The surface this antibody Fv covers belongs to a winged helix-turn-helix transcriptional regulator from Alphaproteobacteria. It spans a set of strands and the neighbouring helices, where charged side chains lie among small residues such as alanine and glycine.

Target sequence: MPNAIRLLATLADPTRAAILDRLRTGPASVSDLVALLPISQPAVSQQLARLREDGLVTAKVQGARRIYQIDPAGFGPLRAWLSRFWETNLDAFRQAAEDDASQAASRGPVQPPACPVPPPEKRQDP

Starting Fv: VH: QVQLVQSGAEVKKPGASVKVSCKASGYNFDDDRAHWVRQAPGQGLEWMGYIDLGDGQTKYNEKFKGKATMTSDTSASTAYMELSSLRSDDTAVYYCARRDPWSPEYKVYWGQGTTVTVSS VL: DIVMTQSPSTLSASVGDRVTITCKASQSIYDTLAWYQQKPGKAPKLLISDASKLQSGVPSRFSGSGSGTEFTLTISSLQPDDFATYFCQQYFMYPFTFGQGTKLEIK

A model of the two together, with the target as the first chain:
Amino acid sequence: MPNAIRLLATLADPTRAAILDRLRTGPASVSDLVALLPISQPAVSQQLARLREDGLVTAKVQGARRIYQIDPAGFGPLRAWLSRFWETNLDAFRQAAEDDASQAASRGPVQPPACPVPPPEKRQDP
Amino acid sequence: QVQLVQSGAEVKKPGASVKVSCKASGYNFDDDRAHWVRQAPGQGLEWMGYIDLGDGQTKYNEKFKGKATMTSDTSASTAYMELSSLRSDDTAVYYCARRDPWSPEYKVYWGQGTTVTVSS
Amino acid sequence: DIVMTQSPSTLSASVGDRVTITCKASQSIYDTLAWYQQKPGKAPKLLISDASKLQSGVPSRFSGSGSGTEFTLTISSLQPDDFATYFCQQYFMYPFTFGQGTKLEIK
């Protein structure tokens, strides 16, 4: 199964999706996530371990707590796979705008909607 | 001044193994990822993988699975990489490169490199 | 794996020249690209991250540009210290990959 499709299957789990949605807005501890979700702390910890194994999150110890954040490079295959759909749509839109521009030369180009891009927490690791 | 100091050069025979170390001094790196990068003579750079020093989580470039094993000793501020079943084409300089992925400021520290020579 | 292709492989230039090195990714990596300088017997030194962000302590004659699949490193006025090999590196996804390198030689 392609890496992107495997990641989609991983994210289809509602608990993992909710965890990632919270981490999208910043780092969080296990207790922060447990307060958000209607499942036990062992269940949240298990899902975080799975997400780390898949390379989607990183963790560190801060005092007595473990804090988690997104690993943007883990999402690369999914971002690349999804962007191919919008590349096709952007090409079709660009062709239509060029056709309009050659018939109505006084109008500025019409920009397509921005290509949807996953949340952009960039990693700077070699 | 922050320094990453790697273990010294190694000369090995085919079939042997070698363990390279990478120790940080002058800064706390409990949260670092230690990346390993290979450079064969006259060649470019190859990313081999990383180990997260906080909890030992690893990620390997598939090319090096089974060849490289990454470990760490966080209490000693040291990352290790072991190369097994050495062959002559494992001759290269092996770099560690470390960055705290939690830091907002982008800083990457490189070790001086460890030359591993495999010859019969 | 994302293939990073640099051009030229070797570049001869004189002190004071403007030089440009290009790097092409086999697929879009957005702006997740770094440039490194490496001198013989030394570790790589990070010059630029995020395609265009100059690292602390790197001279302002170095600049980076590009996004998507095509990127450039520019040295506006070459100095003797700049003769080295330069690598681009993507960190968009694992495995991280480097360009094959560009050797910048004194003419």

All structures and binding outcomes here are computed predictions, and none comes from an experiment. Residues are numbered sequentially along each chain, not by an antibody scheme.

In the starting design, our first lead, heavy-chain W102 lies against the target's strands. Heavy-chain D55 forms salt bridges with target R52 and R66, and heavy-chain R33 pairs with target D71. The light-chain CDR-L3 loop covers the largely helical stretch from target D71 to R79.

## Heavy-chain G54I

Heavy-chain G54, in CDR-H2, has no lasting contact with the target. With isoleucine in its place, predicted binding is stronger, and this mutant becomes the current lead.

The new side chain rests against target A59, K60, V61 and R66. The binder shifts, so that heavy-chain Q57 loses a hydrogen bond to the backbone of target R52 and heavy-chain W102 leaves target A59. The added nonpolar contact with the strands probably outweighs these losses.

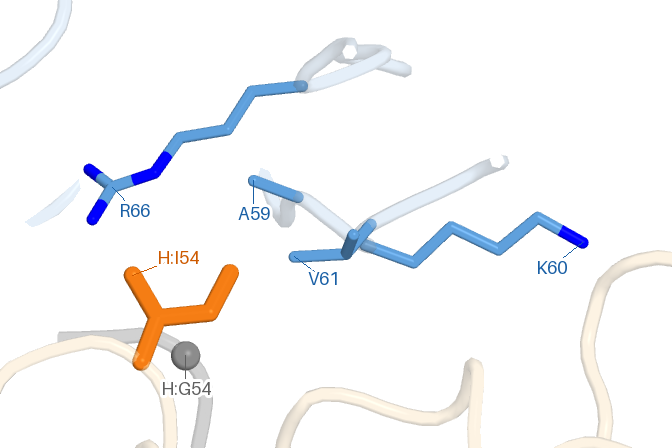
Heavy-chain G54I beside target A59, K60, V61 and R66, with the old residue gray, the new one orange and the target's residues blue. Here and below, any dashes link polar atoms that lie close in one sampled model; the description keeps to bonds found in a majority of the models.

## Light-chain Y94K

Lysine replaces light-chain Y94, a CDR-L3 residue that hydrogen-bonds to target D71 and lies against D71, A73 and G74. The mutant is predicted to bind far worse and is set aside.

It has no reliable modelled position on the target. A positive charge near aspartate looks attractive, but a flexible lysine probably cannot reproduce the fit of a flat ring over small residues.

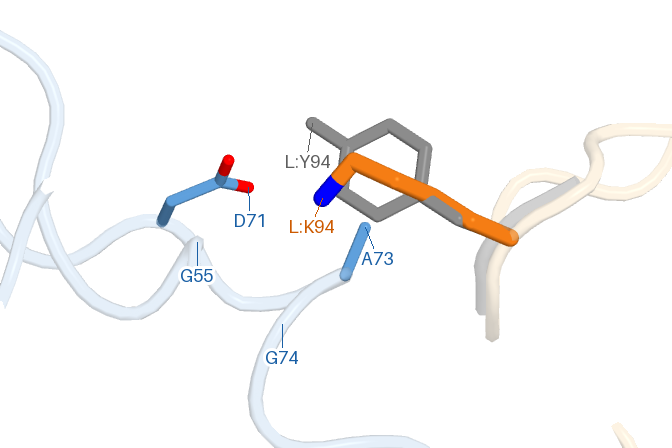
Light-chain Y94K with target G55, D71, A73 and G74.

## Heavy-chain I54K

Heavy-chain I54, which touches target A59, K60, V61 and R66, becomes lysine. Predicted binding is much weaker, so isoleucine stays.

The mutant's placement is too uncertain to read contacts from. A plausible cause is repulsion between the added positive charge and target K60 and R66.

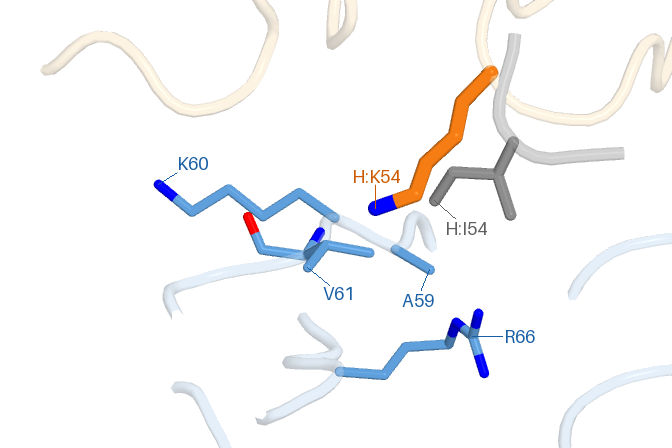
Heavy-chain I54K with target A59, K60, V61 and R66.

## Heavy-chain Y50V

Heavy-chain Y50, in CDR-H2, only grazes target G55. Its replacement by valine is predicted to be severely damaging, and the current lead is kept.

No dependable arrangement of the complex emerges, and so faint a contact does not explain the loss. The tyrosine may instead support the surrounding binding loops.

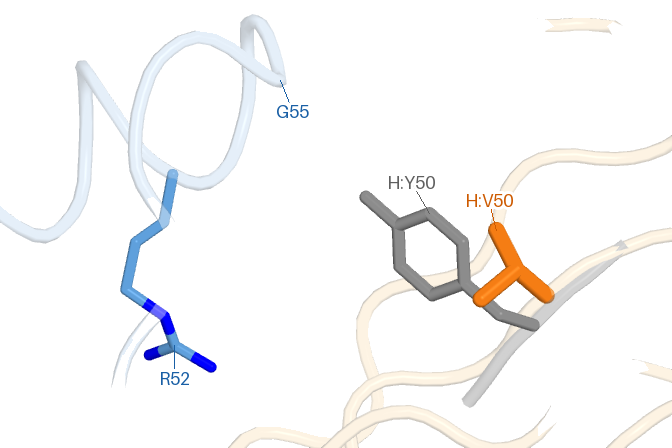
Heavy-chain Y50V with target R52 and G55.

## Light-chain Y94R

Arginine now takes the place of light-chain Y94, with its hydrogen bond to target D71 and its packing against D71, A73 and G74. Predicted binding is greatly reduced, and tyrosine is retained.

As with lysine, the binder cannot be placed with confidence. Arginine can donate hydrogen bonds, which suggests that this site also depends on the shape of the aromatic ring, or accommodates a charge poorly.

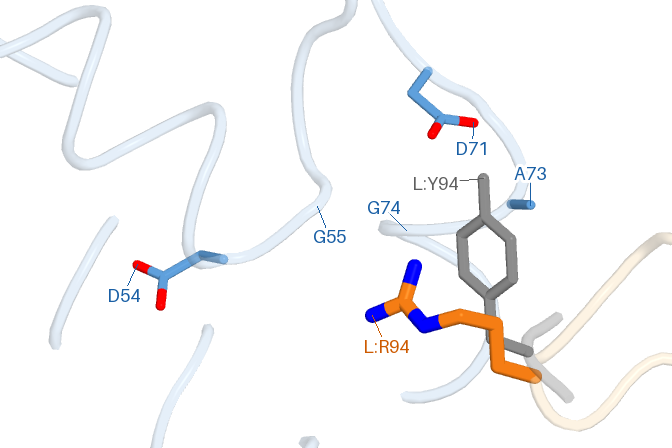
Light-chain Y94R with target D54, G55, D71, A73 and G74.

## Heavy-chain I54L

Heavy-chain I54, seated against target A59, K60, V61 and R66, is exchanged for its isomer leucine. Predicted binding is essentially unchanged, and the current lead keeps isoleucine.

Leucine holds on to target A59 and R66 as the binder moves, while light-chain Y94 stops packing against target D71. The site appears to accept more than one aliphatic shape.

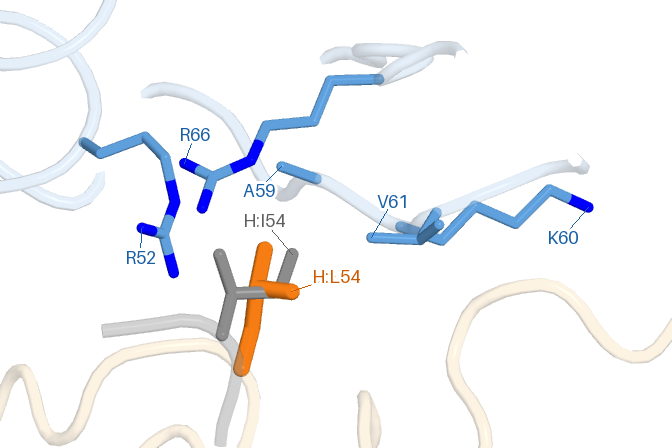
Heavy-chain I54L with target R52, A59, K60, V61 and R66.

## Heavy-chain Q57I

In the current lead, heavy-chain Q57 of CDR-H2 leans on target R52. Replacing it with isoleucine is predicted to stabilize the complex, and the mutant takes over as the current lead.

Isoleucine touches the same arginine, so the contacts alone do not explain the gain. Glutamine has already lost its hydrogen bond here, and a nonpolar group may suit the arginine's hydrocarbon stem better than an unpaired amide does.

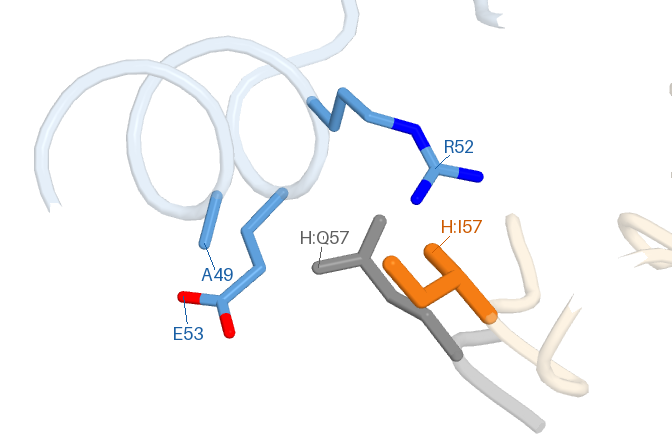
Heavy-chain Q57I with target A49, R52 and E53.

## Light-chain F92M

Light-chain F92, in CDR-L3, covers G76 and R79 on a target helix. With methionine there, the mutant is predicted to bind worse and is not carried forward.

Methionine reaches target G76 but loses R79. An aromatic face probably offers the arginine a broader surface than a narrow, flexible chain can.

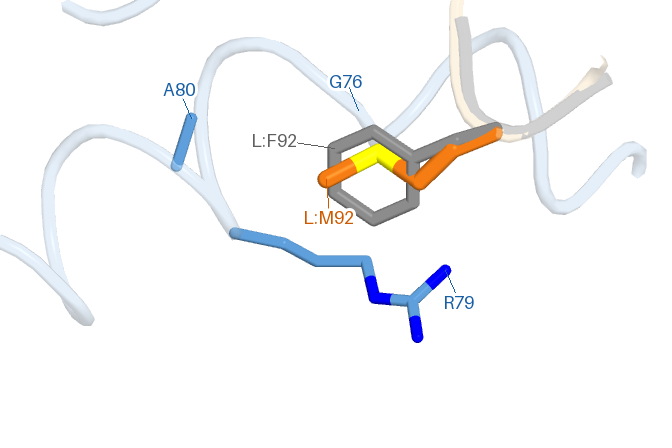
Light-chain F92M with target G76, R79 and A80.

## Light-chain F92Q

The same light-chain F92, lying over target G76 and R79, becomes glutamine. Predicted binding is weaker, so phenylalanine remains.

Glutamine hydrogen-bonds to target R79 and the binder repositions, but the ring's packing is gone. A hydrogen bond that competes with water may be too little compensation.

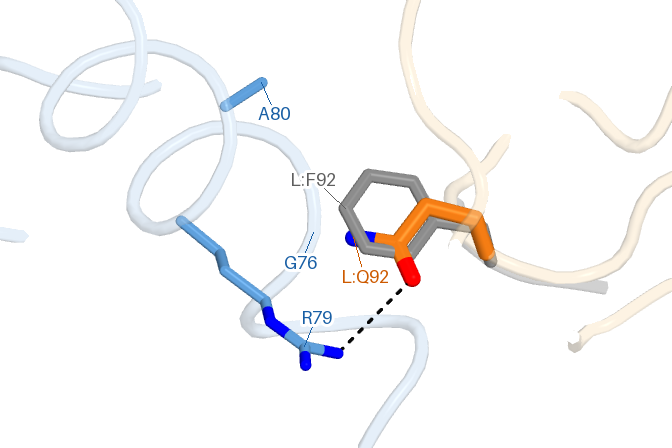
Light-chain F92Q with target G76, R79 and A80.

## Heavy-chain I54V

Valine, one carbon smaller, replaces heavy-chain I54 at its contact with target A59, K60, V61 and R66. The replacement is predicted to be tolerated, with no clear gain, and the current lead stands.

Valine only brushes those residues and target R52, while heavy-chain R33 comes close to the like charge of that arginine. The contacts do not explain why this costs so little, though a modest nonpolar group may be enough here.

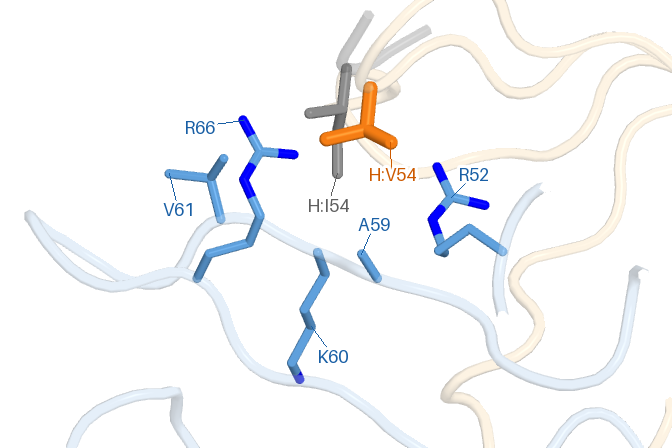
Heavy-chain I54V with target R52, A59, K60, V61 and R66.

## Light-chain Y30H

Light-chain Y30, in CDR-L1, rests on target R79 and hydrogen-bonds to target S83. Histidine leaves predicted binding about the same and is not adopted.

It trades the tyrosine's contacts for a hydrogen bond to target R79, and heavy-chain P101 comes against target T58. Either the changes balance or this position contributes little.

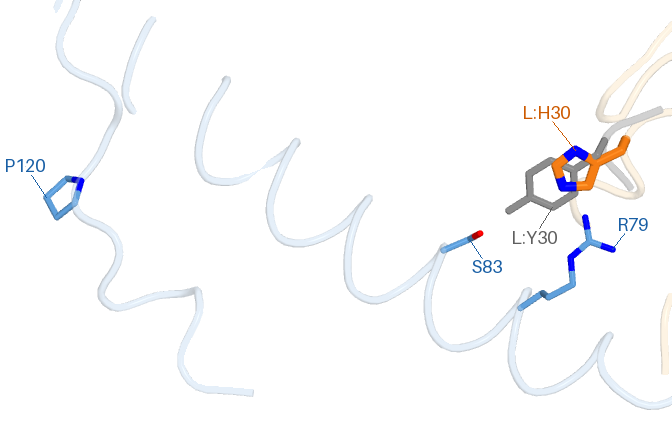
Light-chain Y30H with target R79, S83 and P120.

## Heavy-chain I54G

This mutant keeps heavy-chain I57 and returns heavy-chain I54, which contacts target A59, K60, V61 and R66, to glycine. The replacement is predicted to destabilize the complex, and isoleucine is kept.

Glycine makes no persistent contact with the target. A nonpolar side chain here therefore seems useful whether heavy-chain position 57 holds glutamine or isoleucine.

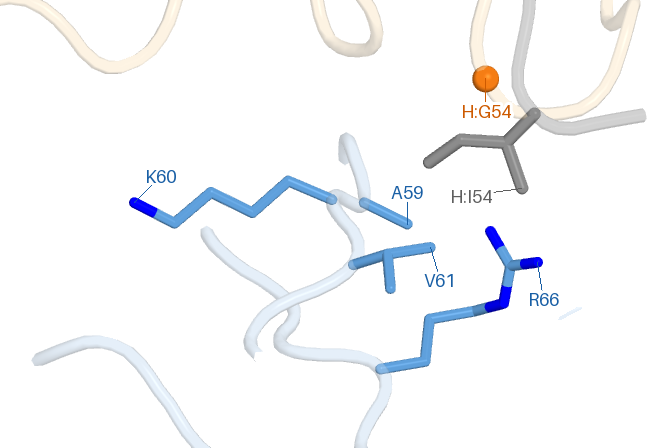
Heavy-chain I54G with target A59, K60, V61 and R66.

## Light-chain F96W

Light-chain F96, in CDR-L3, sits against target A73 and is replaced by tryptophan. Predicted binding is reduced, so the current lead retains phenylalanine.

Tryptophan finds no stable contact with the target, and light-chain Y94 loses its packing against target G74. The larger ring probably fits poorly and disturbs its neighbour.

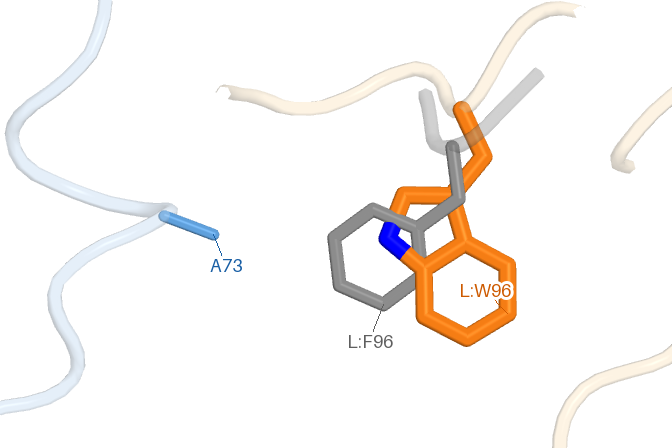
Light-chain F96W with target A73.

## Heavy-chain P101M

Heavy-chain P101, in CDR-H3, has no consistent target contact in the current lead. Methionine at this position is predicted to be advantageous, and the mutant becomes the current lead.

Its side chain lies against target T58 and D71, and it makes a backbone hydrogen bond to target Q69. Neighbouring heavy-chain W102 also gains contact with target T58. The longer side chain probably fills space that proline leaves open, and a freer backbone may help the loop settle.

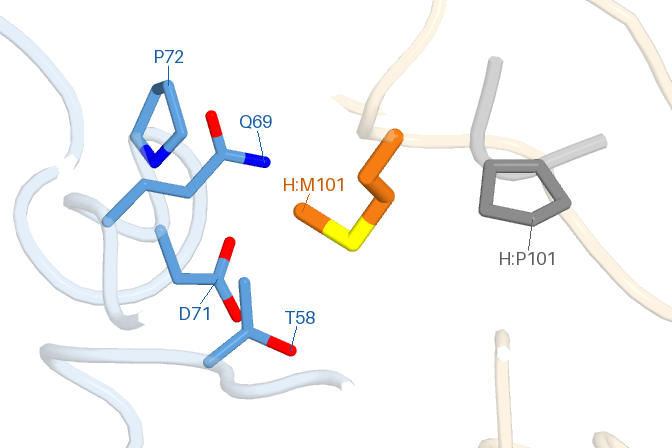
Heavy-chain P101M with target T58, Q69, D71 and P72.

## Light-chain Y30A

Light-chain Y30 now touches target R79 and R123 and hydrogen-bonds to target S83. When it is cut back to alanine, predicted binding is practically unchanged, and the current lead stays as it is.

Alanine makes only glancing contact with target R79. Together with the histidine mutant, this suggests that the tyrosine's contacts add little, however convincing they look.

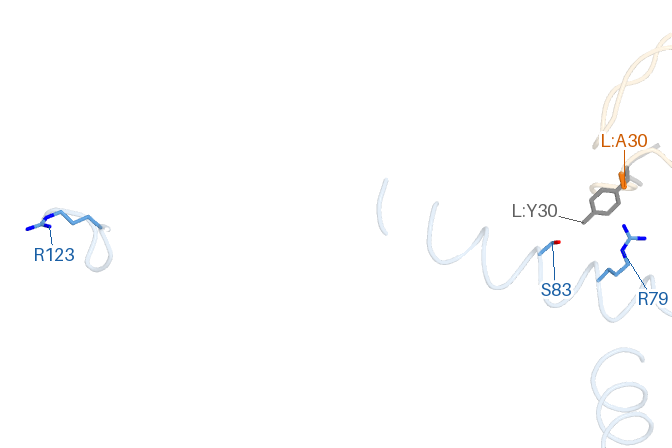
Light-chain Y30A with target R79, S83 and R123.

## Light-chain D31R

Light-chain D31, in CDR-L1, has no regular partner on the target, and arginine reverses its charge. The mutant is predicted to bind about as well as the current lead and does not displace it.

Arginine finds no partner either, so this position probably lies outside the working interface.

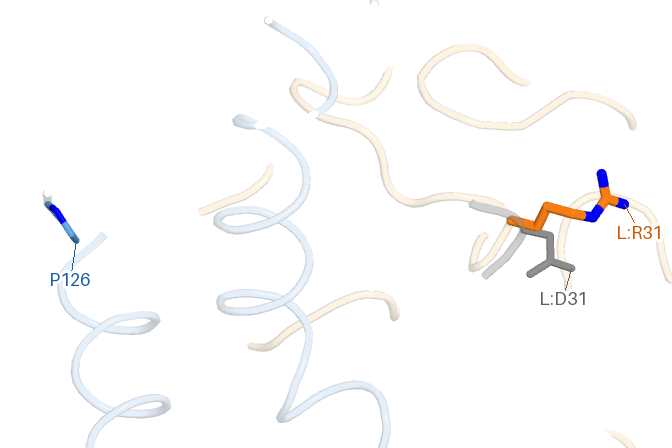
Light-chain D31R with target P126.

## The best design and its interface

The best design of the series carries heavy-chain G54I, Q57I and P101M, and is predicted to bind far better than the starting Fv.

Its sequence: VH: QVQLVQSGAEVKKPGASVKVSCKASGYNFDDDRAHWVRQAPGQGLEWMGYIDLIDGITKYNEKFKGKATMTSDTSASTAYMELSSLRSDDTAVYYCARRDMWSPEYKVYWGQGTTVTVSS VL: DIVMTQSPSTLSASVGDRVTITCKASQSIYDTLAWYQQKPGKAPKLLISDASKLQSGVPSRFSGSGSGTEFTLTISSLQPDDFATYFCQQYFMYPFTFGQGTKLEIK

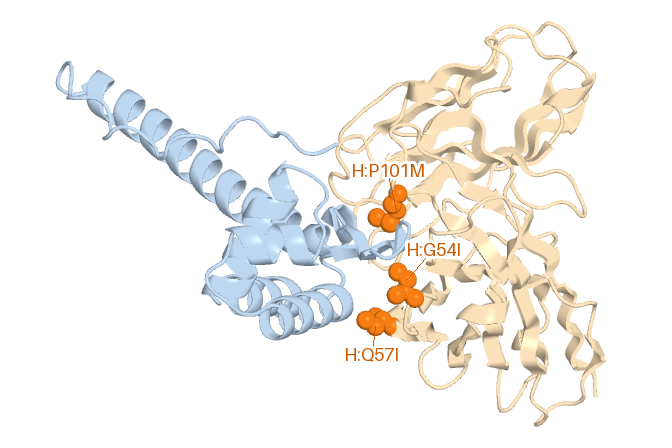
The whole final complex, with the target pale blue, the binder pale orange and the side chains that differ from the start as orange spheres.

On the heavy-chain side, the predictions favor nonpolar packing within a frame of salt bridges. Heavy-chain position 54 suits isoleucine, leucine or valine against the target's strands, position 57 suits isoleucine against target R52 and E53, and position 101 suits methionine against target T58 and D71. Heavy-chain W102 spreads across the strands, heavy-chain D52 and D55 pair with target arginines, and heavy-chain R33 pairs with target D71, although no mutant tests these residues.

On the light-chain side, the predictions favor aromatic rings of a fitting size along the target helix: phenylalanine at 92, tyrosine at 94 and phenylalanine at 96. Light-chain positions 30 and 31 appear permissive.

To preserve predicted binding, avoid lysine or glycine at heavy-chain 54 and shrinking heavy-chain Y50 to valine. Likewise avoid a positive charge at light-chain 94, loss of the ring at light-chain 92 and a larger ring at light-chain 96.